The target was a CAP-Gly domain-containing protein from a bilaterian animal. CAP-Gly domains are small folds best known from proteins that associate with microtubules.

Target sequence: MGKYNPEEAARREAEKKREEEEEENAVKKIAVNDRCLVSVPGQPVRKGQVMYVGKTEFKPGWWVGIKYDEPMGKNDGTVAGKQYFSCAPKYGGFVKPIHVEVGDFPEDDDLGLDDEL

The binder was a nanobody of 124 residues, numbered sequentially along its chain rather than by an antibody convention.

Starting design: QVQLVESGGGLVQAGDSLTLSCAASGRTSSIYFVGWFRQHPGKEREFVASIIWGGTIKYYADSVKGRFTISRDDVKNMVYLQMNSLKPEDTAVYYCAALTGGGYLANPEDYSYWGQGTQVTVSS

The site on the target included a loop running from S39 through P41, G42, Q43 and P44 to V45, flanked by the strand residues L37, R46 and K47. Nearby lay I98, H99 and K29 in helical segments, V100 and E101 in a strand, and F105 in another loop. The surface thus mixed nonpolar side chains with charged groups and exposed backbone.

All structures and binding outcomes described here were computed from models, not measured. Each variant carried one mutation and was compared with the working design, the best sequence up to that point, which at first was the starting design.

## Variant 1: G55F

G55, in the binder's CDR2, only grazed the target's E101. The mutation G55F put an aromatic ring where there had been no side chain.

The variant ranked far worse and was set aside. It could not be placed reliably on the target, so no new contacts could be assigned. Glycine needs little room and allows backbone angles that other residues resist, and either property may have mattered here.

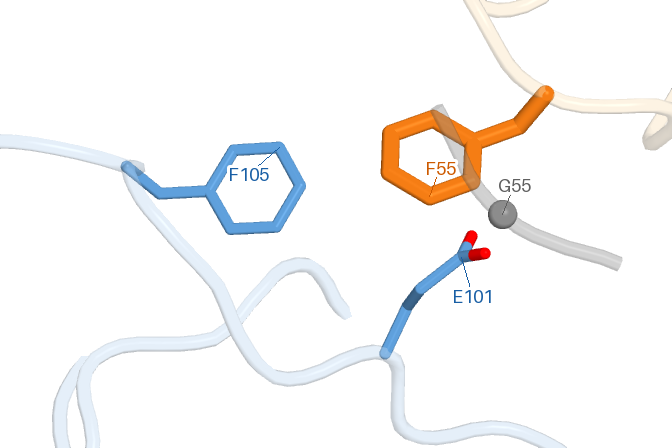
G55F is shown near the target's E101 and F105, with the old residue in gray, the new side chain in orange and target residues in blue. Throughout, dashed lines are the polar contacts of just the one model drawn; the text counts only contacts that most of the models share.

## Variant 2: Y32R

In CDR1, Y32 rested against the target's L37 and K47 and hydrogen-bonded to K47. Y32R exchanged its ring for a flexible, positively charged side chain.

Predicted affinity fell sharply, and the working design kept its tyrosine. No dependable bound structure emerged. Arginine probably made a poor cover for L37, and its charge may have been unwelcome beside a lysine.

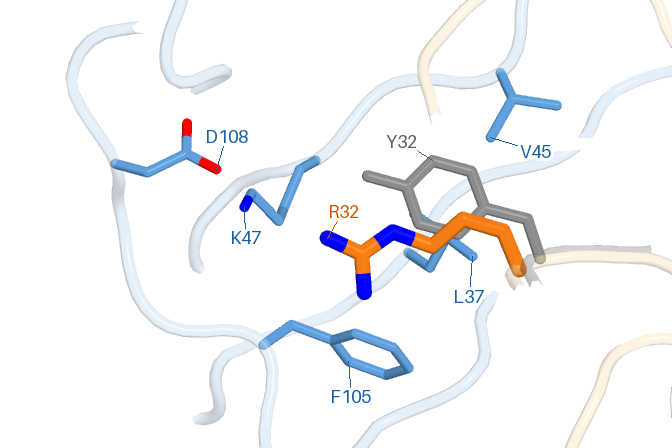
Y32R is shown with the target's L37, V45, K47, F105 and D108.

## Variant 3: G102D

The binder's G102, in CDR3, made only faint contact with the target's V45. G102D added a short acidic side chain.

Predicted binding was essentially unchanged, and the mutation was not carried forward. D102 lay against the target's V45 and R46, while the binder's I57 lost contact with the target's H99. The gain and loss may have offset each other. Placing an acid near an arginine brought no evident net benefit.

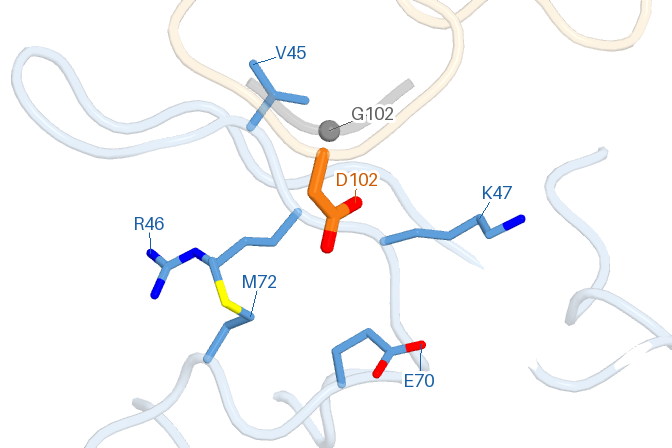
G102D is shown with the target's V45, R46, K47, E70 and M72.

## Variant 4: G55L

G55L replaced the CDR2 glycine at the edge of the target's E101 with leucine, which is smaller and more flexible than phenylalanine.

This variant ranked far below the working design and was dropped. Its position on the target was uncertain. Since an aliphatic chain fared as poorly as a ring, the difficulty seemed unrelated to aromatic character.

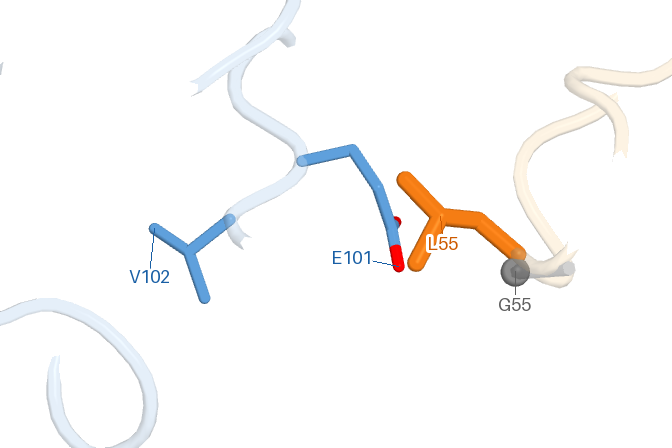
G55L is shown laid onto the earlier design's pose, with the target's E101 and V102.

## Variant 5: Y32F

Y32F removed just the hydroxyl from the binder's Y32, the residue that contacted the target's L37 and hydrogen-bonded to K47.

Predicted binding was much weaker, so tyrosine stayed. The model gave no trustworthy arrangement of the complex. A plain phenyl ring was apparently insufficient, perhaps because it gave up the hydrogen bond and some reach without offering anything in return.

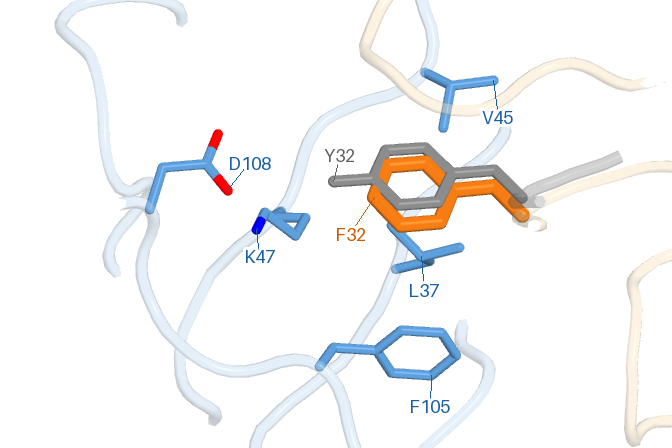
Y32F is shown with the target's L37, V45, K47, F105 and D108.

## Variant 6: Y59L

The binder's Y59, in CDR2, lay against the target's S39 and P41. It also hydrogen-bonded to the backbone and side chain of S39 and to H99. Y59L substituted a shorter, wholly nonpolar residue.

The result was a large fall in predicted affinity, and Y59 was retained. The variant had no well-defined binding mode. Leucine lacks both a hydrogen-bonding group and a flat face to lay against proline, so either loss, or both, could have been responsible.

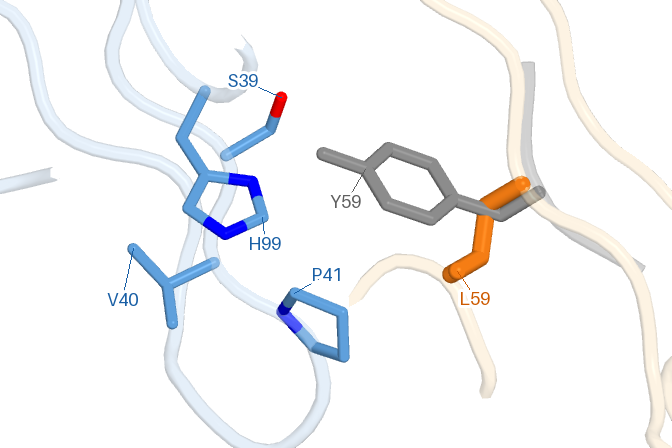
Y59L is shown with the target's S39, V40, P41 and H99.

## Variant 7: L105S

L105 in the binder's CDR3 touched the target's V45, as did the binder's F33 and L99. L105S made this position small and polar.

The variant ranked much worse and was discarded. With no credible model of its complex, the cause could only be inferred: serine probably left a gap in the hydrophobic cluster around V45.

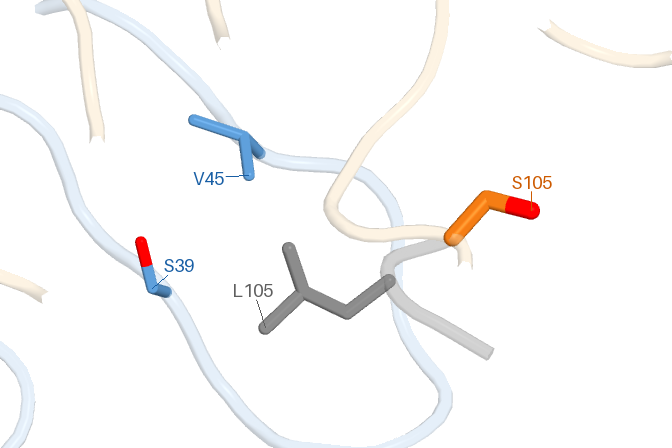
L105S is shown with the target's S39 and V45.

## Variant 8: Y32W

Y32W placed tryptophan, the largest aromatic residue, where the binder's tyrosine met the target's L37 and K47 and formed a hydrogen bond with the lysine.

Predicted affinity rose substantially, and this variant became the working design. W32 kept the contacts with L37 and K47 and extended to the target's V45 and R46, although the hydrogen bond was gone. The broad indole probably more than repaid that loss by covering nonpolar surface, which the smaller ring of phenylalanine and the charged chain of arginine would do less well.

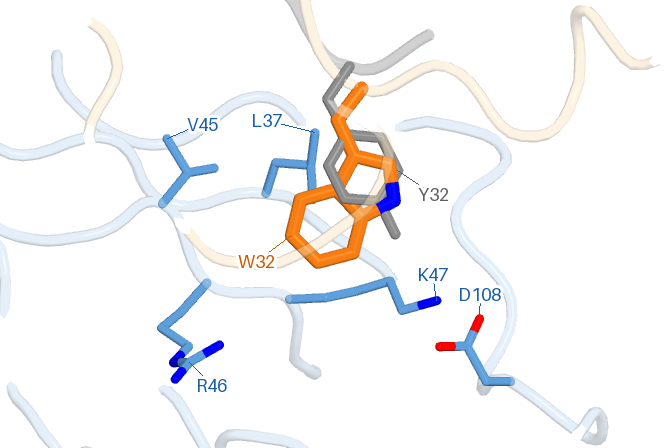
Y32W is shown with the target's L37, V45, R46, K47 and D108.

## Variant 9: Y104F

The binder's Y104, in CDR3, lay along the target's G42, Q43 and P44. Y104F removed its hydroxyl in the design that now carried W32.

The two sequences ranked about equally, and the working design kept Y104. F104 touched the same target residues, suggesting that the ring supplied the useful contact. Unlike the original Y32, this tyrosine had no hydrogen bond to the target to lose.

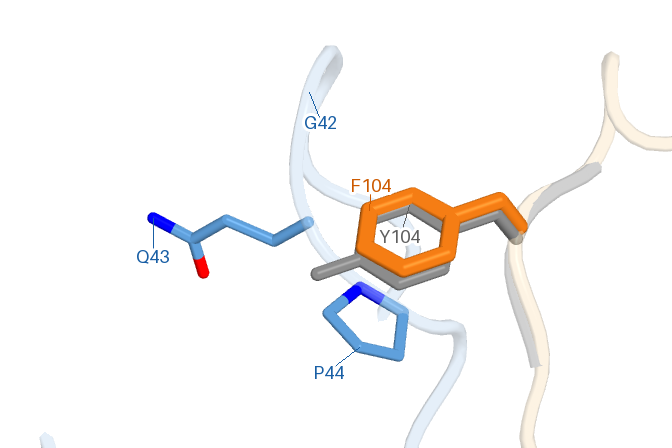
Y104F is shown with the target's G42, Q43 and P44.

## Variant 10: F33W

In the working design, F33 of CDR1 contacted the target's S39 and V45. F33W enlarged this ring, next door to the binder's W32.

Predicted binding weakened greatly, and the mutation was rejected. The complex could not be modeled with any certainty. Position 33 may have been a snug fit for phenylalanine, with too little space for the indole that suited its neighbor.

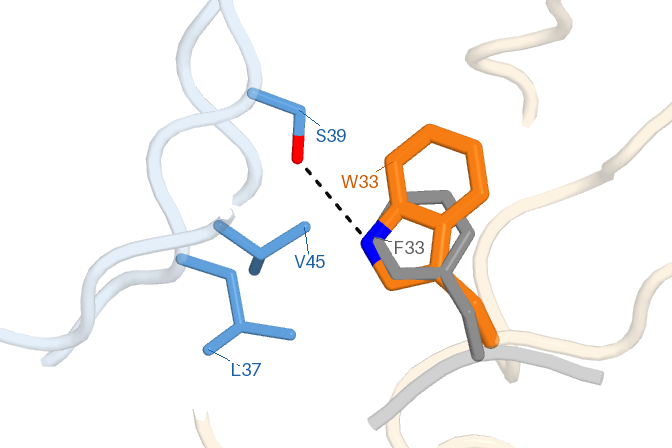
F33W is shown with the target's L37, S39 and V45.

## Variant 11: G55A

G55A added only a methyl group to the binder's G55, which was still in marginal contact with the target's E101.

Even this variant ranked far worse, leaving glycine in place. Again the binding geometry was unresolved. The same result with side chains of such different sizes suggested that CDR2 needed either a backbone shape peculiar to glycine or a space entirely free of side chain. Slight contact with the target had not made the position dispensable.

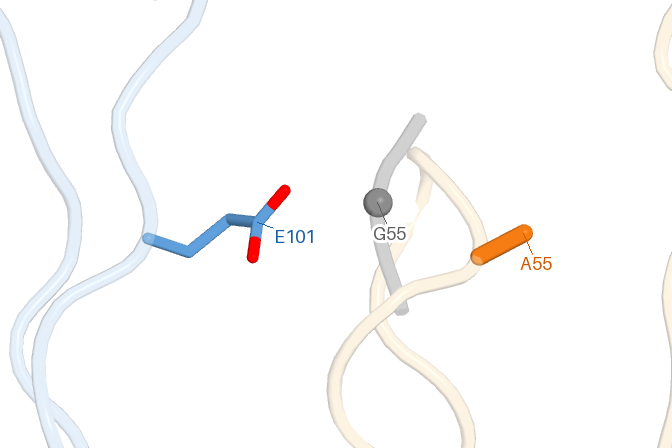
G55A is shown with the target's E101.

## Variant 12: I52V

I52, in the binder's CDR2, sat against the target's L37 and E101. I52V shortened it by one carbon while preserving its branched, nonpolar character.

Predicted binding was stronger, and V52 joined W32 in the working design. The valine still touched E101 but no longer reached L37, while the binder's F33 regained a contact with L37 that it had made in the starting design. Trimming the side chain may have let the neighboring ring settle more closely onto the target.

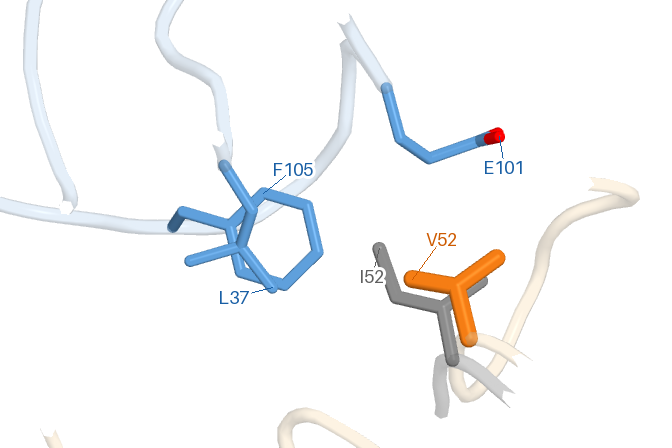
I52V is shown with the target's L37, E101 and F105.

## Variant 13: G103H

The binder's G103, in CDR3, formed a backbone-to-backbone hydrogen bond with the target's V45. G103H attached an imidazole side chain at this point of close approach.

Predicted affinity dropped steeply, and the working design was unchanged. H103 preserved the hydrogen bond, but the binder's F33 lost contact with the target's L37. These changes did not readily explain so large a fall. A side chain here may have strained the loop or crowded the interface.

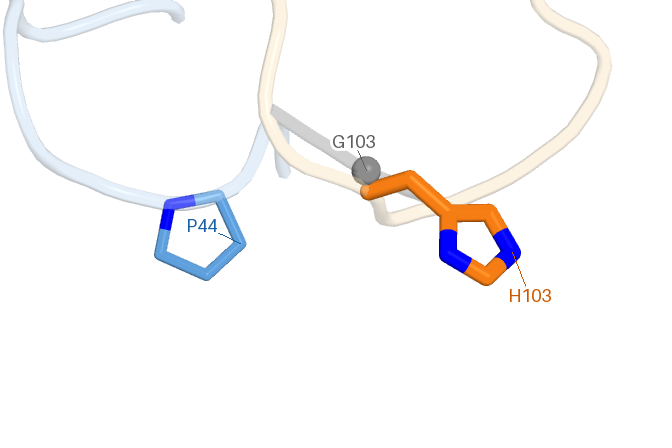
G103H is shown with the target's P44.

## Variant 14: F33M

The binder's F33 now touched the target's L37, S39 and V45. F33M replaced its rigid ring with a flexible hydrophobic chain.

The variant ranked worse and was not adopted. M33 retained only the contact with V45. The binder's V52 picked up contacts with the target's L37 and F105, but these evidently did not compensate. Together with F33W, the result suggested a need for phenylalanine's particular shape, with methionine covering too little and tryptophan demanding too much room.

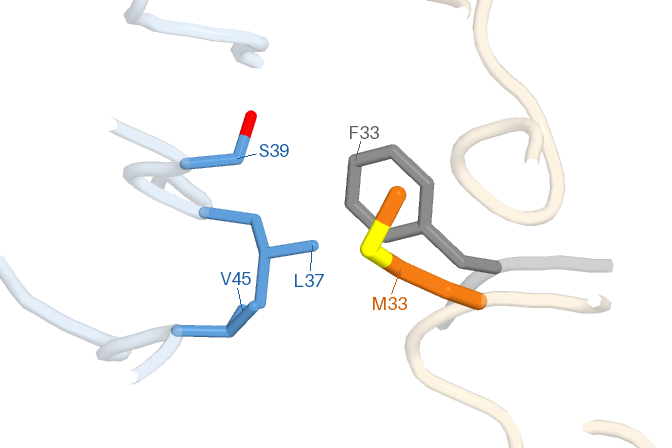
F33M is shown with the target's L37, S39 and V45.

## Variant 15: I57Y

In the working design, I57 of CDR2 lay against the target's H99, V100 and E101. I57Y introduced a longer, aromatic side chain with a polar tip.

Predicted binding was far weaker, so isoleucine remained. Y57 kept the earlier contacts, reached the target's I98 and hydrogen-bonded to the backbone of I98 and V100. Elsewhere, the binder's F33 lost contact with the target's S39. The added contacts gave no explanation for the decline, though accommodating the ring may have shifted the binder away from a better fit.

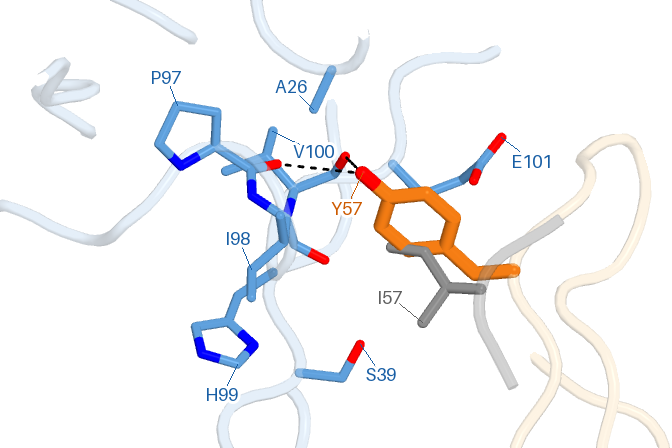
I57Y is shown with the target's A26, S39, P97, I98, H99, V100 and E101.

## Variant 16: G103N

G103N put asparagine, a smaller polar residue than histidine, at the binder position whose backbone hydrogen-bonded to that of the target's V45.

It ranked far worse than the working design and was not kept. The backbone hydrogen bond survived, and the contacts offered no clear cause. Because histidine and asparagine both carried a large predicted penalty with that bond intact, glycine's small size or conformational freedom was probably what this position needed.

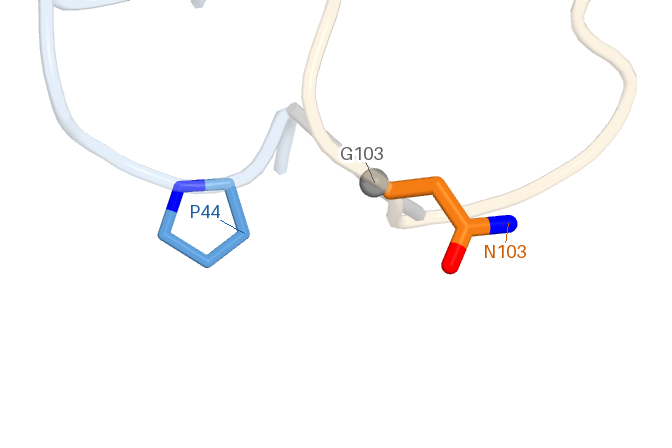
G103N is shown with the target's P44.

## The resulting design

The best design overall was variant 12, which combined Y32W and I52V. It ranked far better than the starting design, and its interface was modeled with confidence.

Final design: QVQLVESGGGLVQAGDSLTLSCAASGRTSSIWFVGWFRQHPGKEREFVASIVWGGTIKYYADSVKGRFTISRDDVKNMVYLQMNSLKPEDTAVYYCAALTGGGYLANPEDYSYWGQGTQVTVSS

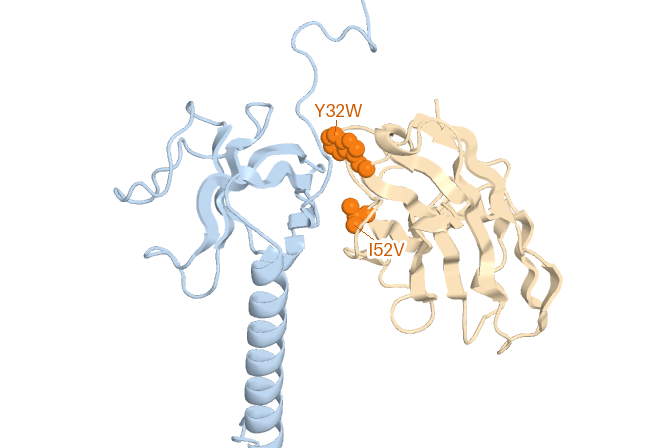
The whole final complex is shown with the target in pale blue, the binder in pale orange and the side chains that differ from the start as orange spheres.

## What the target wanted

The predictions favored close nonpolar coverage of the target's L37 and V45. On the binder, this meant a broad tryptophan at position 32, reaching R46 and K47 as well, and a phenylalanine at position 33. The binder's L99 and L105 completed the cluster around V45, although only L105 was tested.

Along the target's loop, the models favored tyrosine at binder position 59, hydrogen-bonded to S39 and resting on P41. Either tyrosine or phenylalanine served at position 104, against the target's G42, Q43 and P44. Near the target's H99, V100 and E101, compact branched residues were preferred, valine at binder position 52 and isoleucine at 57, with the backbone of the untested T56 hydrogen-bonding to E101.

The predictions argued against replacing the binder's G55 or G103, although G102 tolerated aspartate. They also disfavored arginine or phenylalanine at binder position 32, tryptophan or methionine at 33, tyrosine at 57, leucine at 59 and serine at 105. Extra bulk was favored at position 32, where it could spread over the target's nonpolar surface, while elsewhere the predictions favored a close fit over additional contacts.